The target is the HTH HARE-type domain of the probable DNA-directed RNA polymerase subunit delta from Halalkalibacterium halodurans.

Target sequence: LSMVEVAYLVMKETKEPFNYQDLLKKVAELKGMSEEQMLDRIGYLYTDLNIDGRFVTLGDNRWGLRSW

Starting nanobody binder, numbered sequentially along the chain: DVQLVESGGGLVQPGGSLRLSCAASGFTLSKYFTGWFRQAPGKEREFIGAIFYNADNTYYADSEQGRFTISRDNSKNTLYLQMNSLRPEDTAVYYCAKAKGKDSNFYKSDAYNYWGQGTLVTVSS

A model of the two together, with the target as the first chain:
Amino acid sequence: LSMVEVAYLVMKETKEPFNYQDLLKKVAELKGMSEEQMLDRIGYLYTDLNIDGRFVTLGDNRWGLRSW
Amino acid sequence: DVQLVESGGGLVQPGGSLRLSCAASGFTLSKYFTGWFRQAPGKEREFIGAIFYNADNTYYADSEQGRFTISRDNSKNTLYLQMNSLRPEDTAVYYCAKAKGKDSNFYKSDAYNYWGQGTLVTVSS
Repeated sequence: LSMVEVAYLVMKETKEPFNYQDLLKKVAELKGMSEEQMLDRIGYLYTDLNIDGRFVTLGDNRWGLRSW
Repeated sequence: DVQLVESGGGLVQPGGSLRLSCAASGFTLSKYFTGWFRQAPGKEREFIGAIFYNADNTYYADSEQGRFTISRDNSKNTLYLQMNSLRPEDTAVYYCAKAKGKDSNFYKSDAYNYWGQGTLVTVSS
């Protein structure tokens, strides 16, 4: 699964907002990524969240799902 | 012309606080990743944290999480670094930087194409 798909599943299960850094770290943990692999992807996941229609920013450094 | 100008550095005692400013011109801060780095004498430039484009999301190096806060004032096109609980090990030249694009590793300095001249922070009793 791609990072953005894992992010979607995480947020569907928890039904709670995430700040971006915490979301990235959780996705990396679930995908078994090393710290270096995660750091190489800081911008990629953020950009994917911005273009994916399932995600919305909630302000105050938080993301949520549009379906909420 | 893209320019970044850091200010607010100086001498501060251990345990103290300092707020650095980064005045940007030639681009809109909210449309780019911008970050703070520092470089101590004889050491490599070190990532502190970044603030993201569009929304005011932030990412901090693990070693600095909790003590430093990055913020942005879009009306002044100015980036800030609030530093608390300062230690002698925080002594360094502090830089702000503008990232090249939106799909890069912003932890690494080579993701950034414009840098300020730096502002010196000295933490000493």

All structures and binding effects described here are computed predictions, not measurements.

## Variant 1: N105->W

Binder N105, in CDR3, rests against target D40 and hydrogen-bonds to it. What does tryptophan do here?

Prediction: The variant is predicted to bind far more weakly than the start, which remains the running best. It has no reliable binding pose, so the cause is uncertain, but the broad, rigid ring may not fit beside target D40.

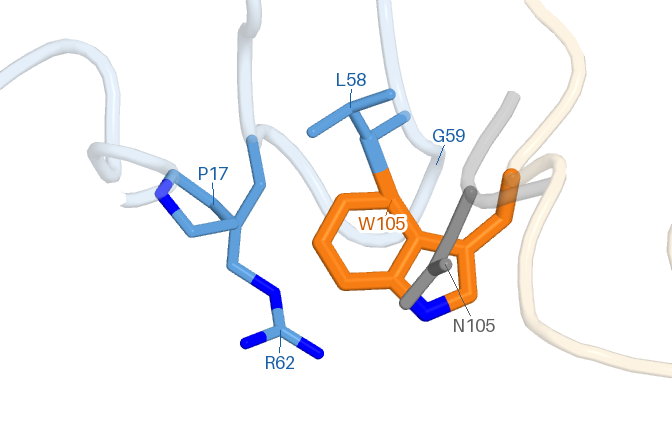
N105->W with the old binder overlaid on the new pose, showing the old side chain in gray, the new in orange, and target P17, L58, G59 and R62 in blue. Throughout, dashed lines are the polar contacts of just the one model drawn; some don't hold up in repeat predictions, and the text doesn't count them.

## Variant 2: S104->K and F106->E

In CDR3, S104 grazes target G43 and Y44, while binder F106 lies on target G43. How do charged side chains fare?

Prediction: The pair is expected to reduce affinity, though with some doubt. Binder K104 meets target Y44 and binder E106 hydrogen-bonds to the target G43 backbone, but binder F33 leaves target Y46. Burying a charge in place of phenylalanine may be costly.

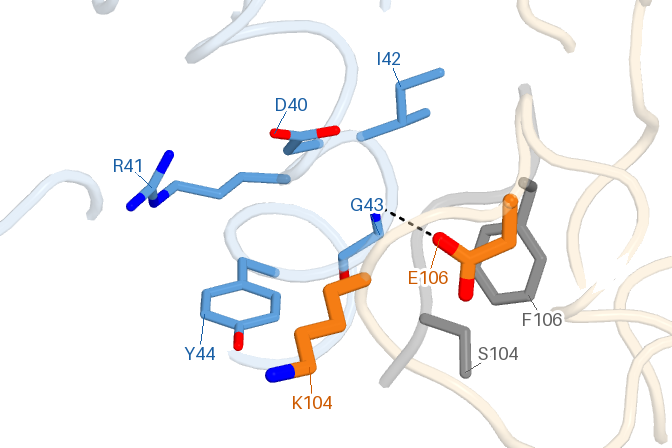
S104->K and F106->E with target residues D40 through Y44.

## Variant 3: F52->W and T58->H

In CDR2, F52 nestles among target Y20, I42 and Y46, and binder T58 hydrogen-bonds to target loop residue N61. What happens when both grow?

Prediction: This variant is predicted to bind much more weakly and cannot be placed reliably on the target. Crowding around binder position 52 is plausible, but either swap could be responsible.

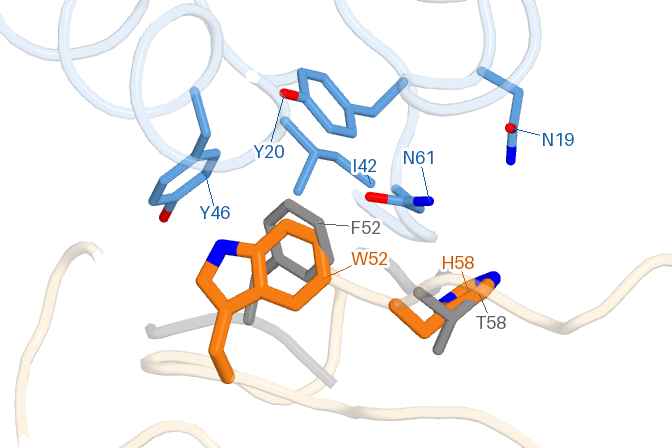
F52->W and T58->H with target Y20, I42, Y46 and N61.

## Variant 4: Y53->S and T58->H

Binder Y53, in CDR2, lies against target Y46, bonds to it through its own backbone, and hydrogen-bonds to target T47. What if it shrinks while histidine replaces binder T58, the partner of target N61?

Prediction: The swaps are expected to reduce affinity sharply, and no dependable pose emerges. Serine lacks tyrosine's reach and surface, although T58->H, shared with variant 3, could also explain the loss.

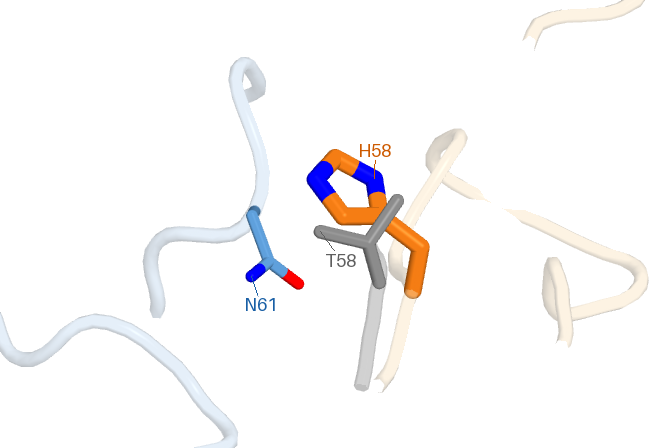
T58->H with target N61.

## Variant 5: S104->Q and Y107->F

Binder S104 skims target G43 and Y44, and Y107 in the same CDR3 loop leans on target L39. Does lengthening the first and removing the second's hydroxyl matter?

Prediction: Predicted affinity stays about the same, so the start remains the running best. Binder F107 contacts target L39 and I42, and binder K108 gains a salt bridge to target E36. These added contacts bring no clear benefit.

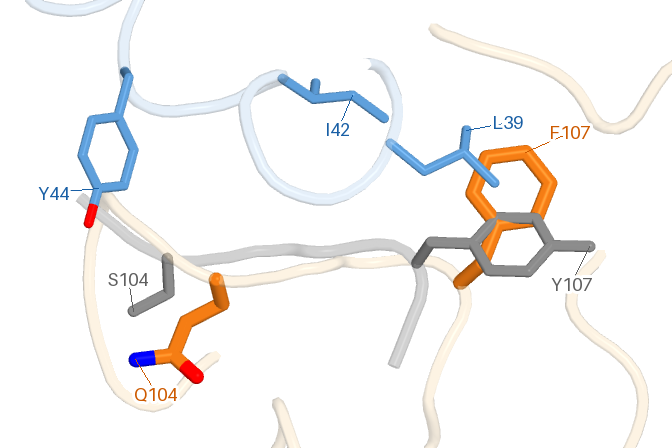
S104->Q and Y107->F with target L39, I42 and Y44.

## Variant 6: F106->L

The ring of binder F106 covers G43 on a target helix. How does a smaller, branched hydrophobic residue compare?

Prediction: The variant is predicted to bind more tightly and becomes the running best. Binder L106 contacts target I42 instead, while binder N57 loses its hydrogen bonds to target Y46 and N61. Leucine probably fits this nonpolar helix surface better than a flat ring does.

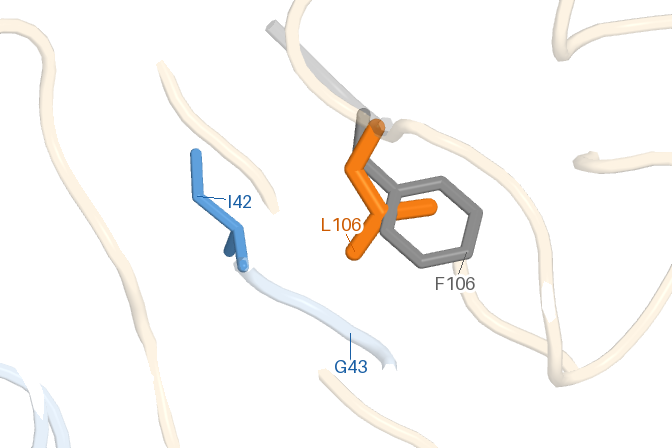
F106->L with target I42 and G43.

## Variant 7: F33->Y and A55->V

In CDR1, F33 sits against target G43 and Y46. In CDR2, A55 touches target T57 and bonds through its backbone to target Y46. What does a little more bulk at each do?

Prediction: Affinity is expected to change little, and neither swap is kept. Binder Y33 retains the ring contacts and hydrogen-bonds to target T47 and the target G43 backbone, while binder V55 makes only glancing contact. Gains and losses may cancel.

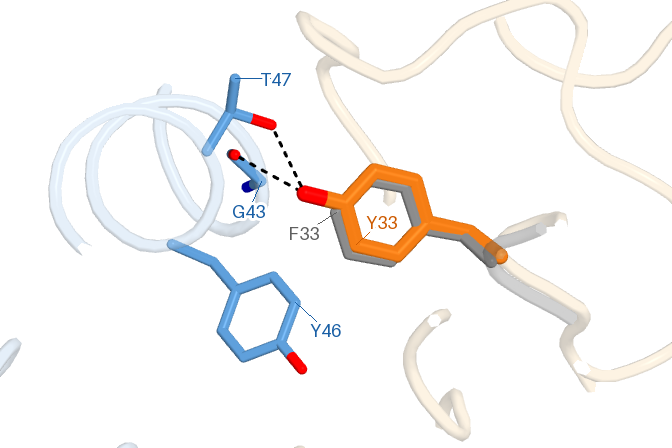
F33->Y with target G43, Y46 and T47.

## Variant 8: N57->S and N105->P

Binder N57, in CDR2, contacts target Y20, Y46 and N61 and hydrogen-bonds to target W63. Binder N105 hydrogen-bonds to target D40. What follows from replacing both amides?

Prediction: Together the swaps are expected to enhance affinity, and both join the running best. Binder S57 keeps the contact with target Y46 and the bond to target W63. Binder P105 rests on target D40, which now hydrogen-bonds to binder Y107, while binder T58 loses its bonds to target N61. Serine may ease crowding and proline may steady CDR3, but their effects cannot be separated.

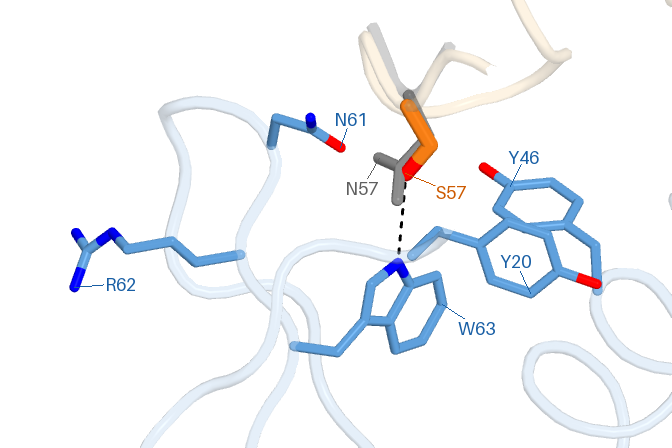
N57->S with target Y20, Y46, N61 and W63.

## Variant 9: Y53->V and T58->N

Binder Y53 now engages target Y46, T47 and N50, whereas binder T58 only brushes target Y20, Q21 and N61. How do valine and asparagine compare?

Prediction: This design is predicted to bind far more weakly. Binder V53 hardly reaches target Y46, binder N54 loses its bond to target N50, and binder N58 stays peripheral. Removing tyrosine's ring and hydroxyl is the likelier cause, though it is not tested alone.

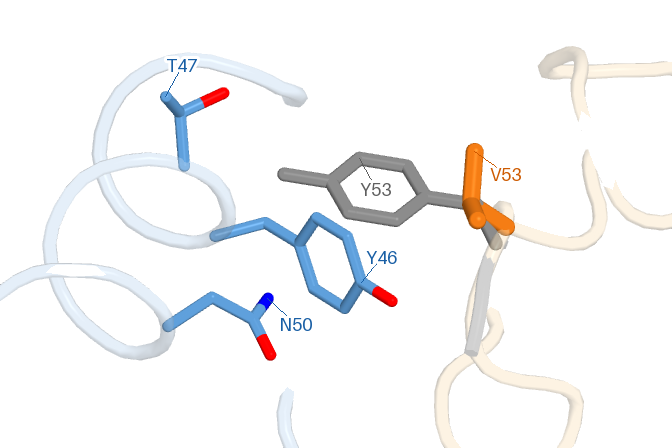
Y53->V with target Y46, T47 and N50.

## Variant 10: Y59->L and Y107->W

Binder Y59, in CDR2, spans target helix residues Q21, L24, L39 and I42. Binder Y107 contacts target L39 and hydrogen-bonds to target D40. What if the first shrinks and the second grows?

Prediction: The pair is expected to reduce affinity greatly. With no trustworthy pose, contacts cannot explain why. Leucine may leave the largely nonpolar patch underfilled, or tryptophan may crowd its neighbours.

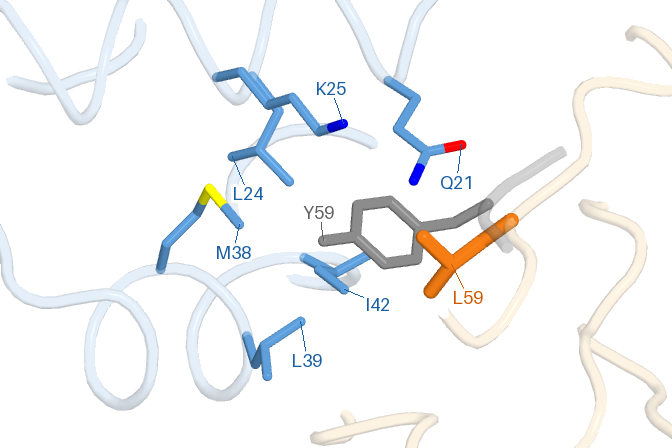
Y59->L with target Q21, L24, L39 and I42.

## Variant 11: A55->S

Binder A55 touches T57 on a target strand, and its backbone bonds to target Y46. What does adding a hydroxyl do?

Prediction: The variant is predicted to bind about as tightly as the running best and is not kept. Binder S55 hydrogen-bonds to target Y46, and binder T58 regains a bond to target N61. Such bonds may only repay the cost of displacing water.

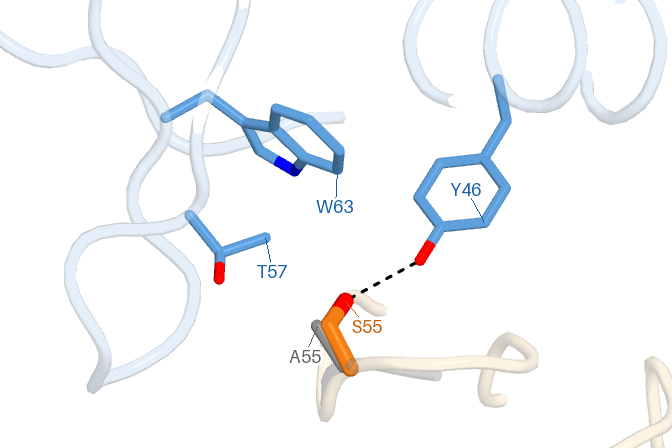
A55->S with target Y46, T57 and W63.

## Variant 12: T58->S and Y59->M

Binder T58 lies loosely near target N61, while binder Y59 covers target Q21, L24, L39 and I42. How do serine and a flexible methionine fare?

Prediction: The result is predicted to bind much more weakly. Binder S58 bonds through its backbone to target N61, but binder M59 misses target L39, and binder D56 approaches the like-charged target D60. As in variant 10, the patch may need a broad aromatic ring, though neither variant isolates that change.

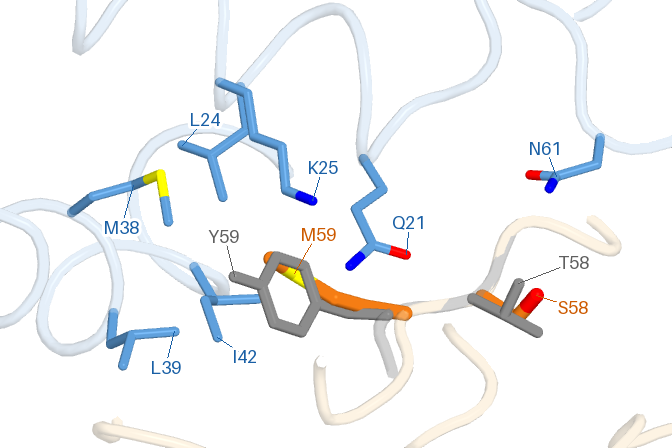
T58->S and Y59->M with target Q21, L24, L39, I42 and N61.

## Variant 13: K102->V

In CDR3, K102 uses its backbone to hydrogen-bond to target T47. What happens with a short, uncharged side chain?

Prediction: Expected affinity is essentially unchanged, and the running best stands. Binder V102 makes the same backbone bond, suggesting that the lysine's charge contributes little.

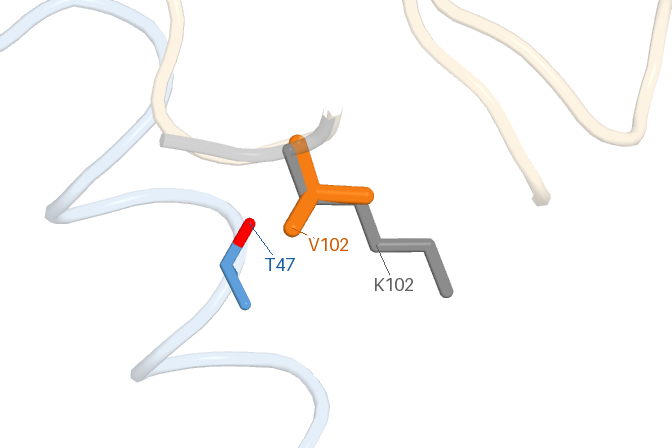
K102->V with target T47.

## Variant 14: F33->K and L106->S

Binder F33 rests on target G43 and Y46, and binder L106 lightly touches target I42 and G43 in the running best. What if both become polar?

Prediction: These swaps are expected to reduce affinity. Binder S106 contacts target I42, but binder K33 loses target Y46 and scarcely meets target G43. Backbone bonds from binder A55 and K102 also disappear. This helix face probably prefers nonpolar partners, consistent with variant 2.

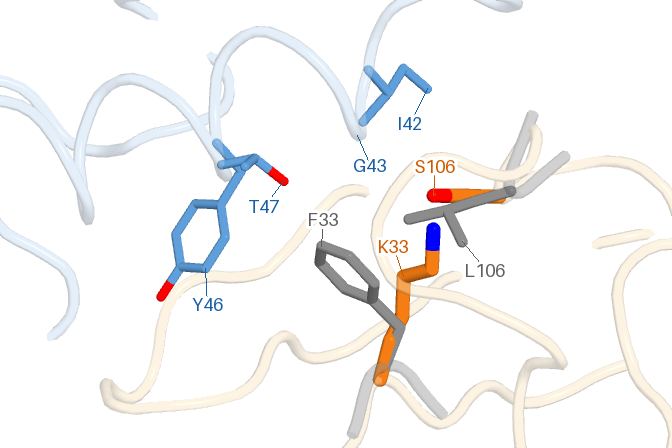
F33->K and L106->S with target I42, G43, Y46 and T47.

## Variant 15: D56->G and S57->F

In CDR2, D56 just reaches target N61, while binder S57 contacts target Y46 and hydrogen-bonds to target W63. What comes of removing one side chain and enlarging the next?

Prediction: The variant is predicted to bind more weakly. Binder F57 spreads across target Y20, Y46, T57, N61, R62 and W63 but lacks serine's hydrogen bond. Binder N54 loses its bond to target N50, and binder Y59 leaves target L24. The ring may push CDR2 out of position despite touching more of the target.

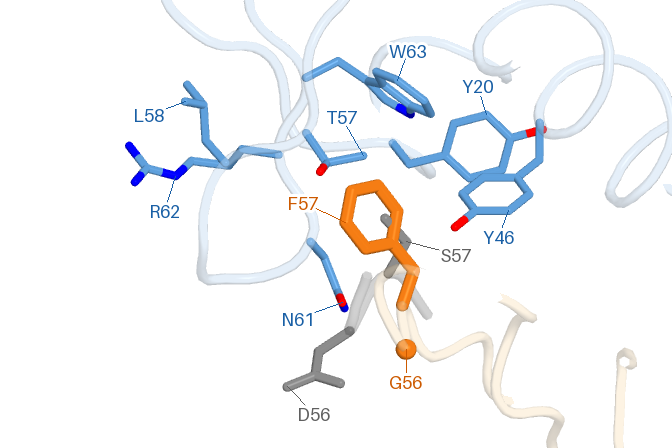
D56->G and S57->F with target Y20, Y46, T57, N61, R62 and W63.

## Variant 16: D56->G and K102->P

Binder D56 has only marginal contact with target N61, and the backbone of binder K102 bonds to target T47. What is the effect of flexible glycine in CDR2 with rigid proline in CDR3?

Prediction: This design is predicted to bind slightly more tightly and becomes the running best. Binder P102 loses the backbone bond, but binder S57 gains contact with target Y20, and binder T58 again hydrogen-bonds to target N61. The loops may settle more favorably, though neither swap can be credited alone.

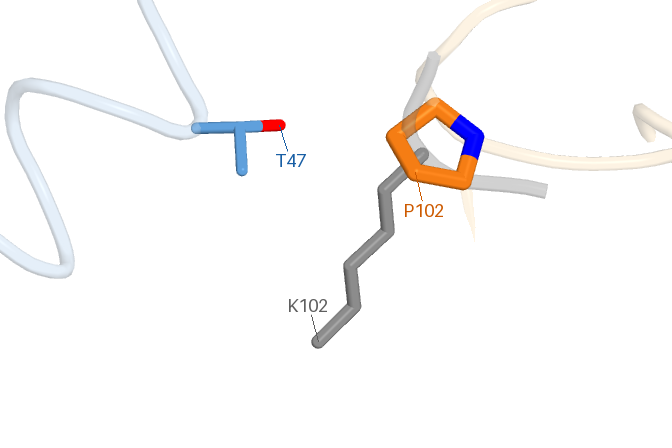
K102->P with target T47.

## Variant 17: F33->S and T58->A

Binder F33 covers target G43 and Y46, and binder T58 bonds to target N61 through both backbone and side chain. What does trimming them do?

Prediction: Trimming is expected to reduce affinity. Binder S33 makes no lasting target contact, binder A58 keeps only the backbone bond, and binder Y53 loses its bond to target T47. A need for a ring at binder position 33 would fit variants 7 and 14, though threonine's hydroxyl may matter too.

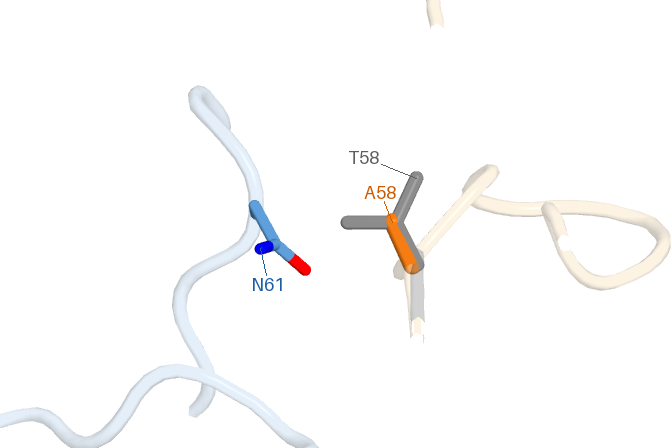
T58->A with target N61.

## Variant 18: A55->S and P105->R

Binder A55 contacts target Y46 and T57, and binder P105 sits against the acidic target D40. What do a hydroxyl and a positive charge bring?

Prediction: Modelled affinity is about level, so neither swap is kept. Binder S55 adds a hydrogen bond to target Y46, and binder R105 forms a salt bridge with target D40, against which binder Y107 no longer packs. Losing proline's rigidity may offset the attraction.

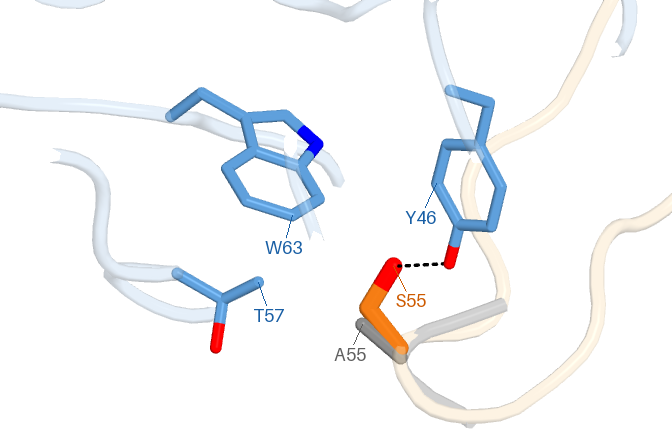
A55->S with target Y46, T57 and W63.

## Variant 19: S104->G

Binder S104 now has only faint contact with target D40. Does removing its side chain matter?

Prediction: The variant is predicted to bind about equally well and is not carried forward. Binder G104 stays at the fringe, near target D40 and Y44, while the backbone of binder D103 gains a bond to target Y44. The serine side chain seems to contribute little.

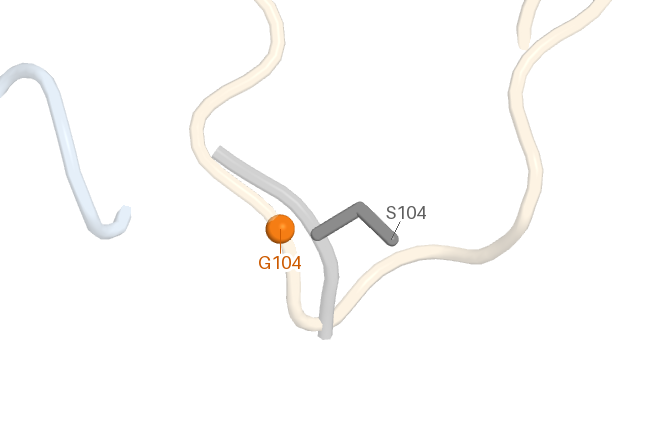
S104->G, with no target residue near enough to draw.

The best design overall is variant 16, which carries D56->G, N57->S, K102->P, N105->P and F106->L. It is predicted to bind far more tightly than the start, with a confidently modelled interface.

Final sequence: DVQLVESGGGLVQPGGSLRLSCAASGFTLSKYFTGWFRQAPGKEREFIGAIFYNAGSTYYADSEQGRFTISRDNSKNTLYLQMNSLRPEDTAVYYCAKAKGPDSPLYKSDAYNYWGQGTLVTVSS

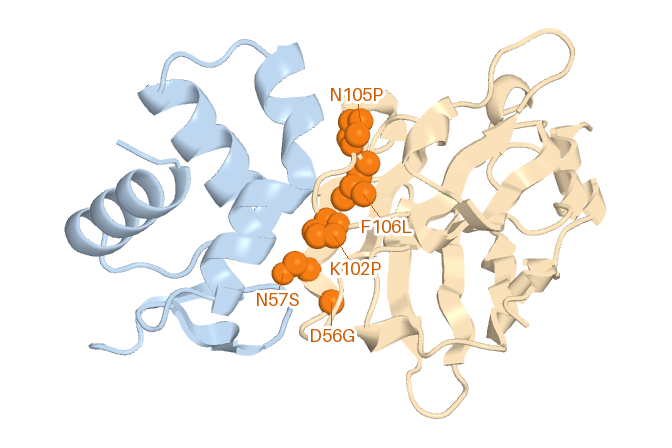
The final complex, with the target in pale blue, the binder in pale orange, and side chains that differ from the start as orange spheres.

Against this target, the predictions favor an aromatic core on the binder. Binder F33, F52 and Y53 gather around target Y46, and binder Y59 covers target Q21, L24, L39 and I42. Around that core, the best design keeps hydrogen bonds from binder N54 to target N50, from binder T58 to target N61, and from the binder Y60 backbone to target Q21, plus a salt bridge from binder D62 to target K25.

In CDR3, the predictions favor leucine at 106, the only swap expected to enhance affinity when tested alone, and tyrosine or phenylalanine at 107 against target L39. A small polar serine at binder position 57, glycine at 56 and prolines at 102 and 105 are favored in the pairs tested. Binder positions 55 and 104 tolerate some variety.

The predictions argue against stripping the rings from binder positions 33, 53 or 59, placing tryptophan at 52, 105 or 107, putting a bulky ring at 57 or 58, or making 106 polar. Apart from N105->W, these cautions rest on paired swaps. Extra hydrogen bonds and salt bridges often leave predicted affinity unchanged, so a close fit to the target's helices appears to matter more.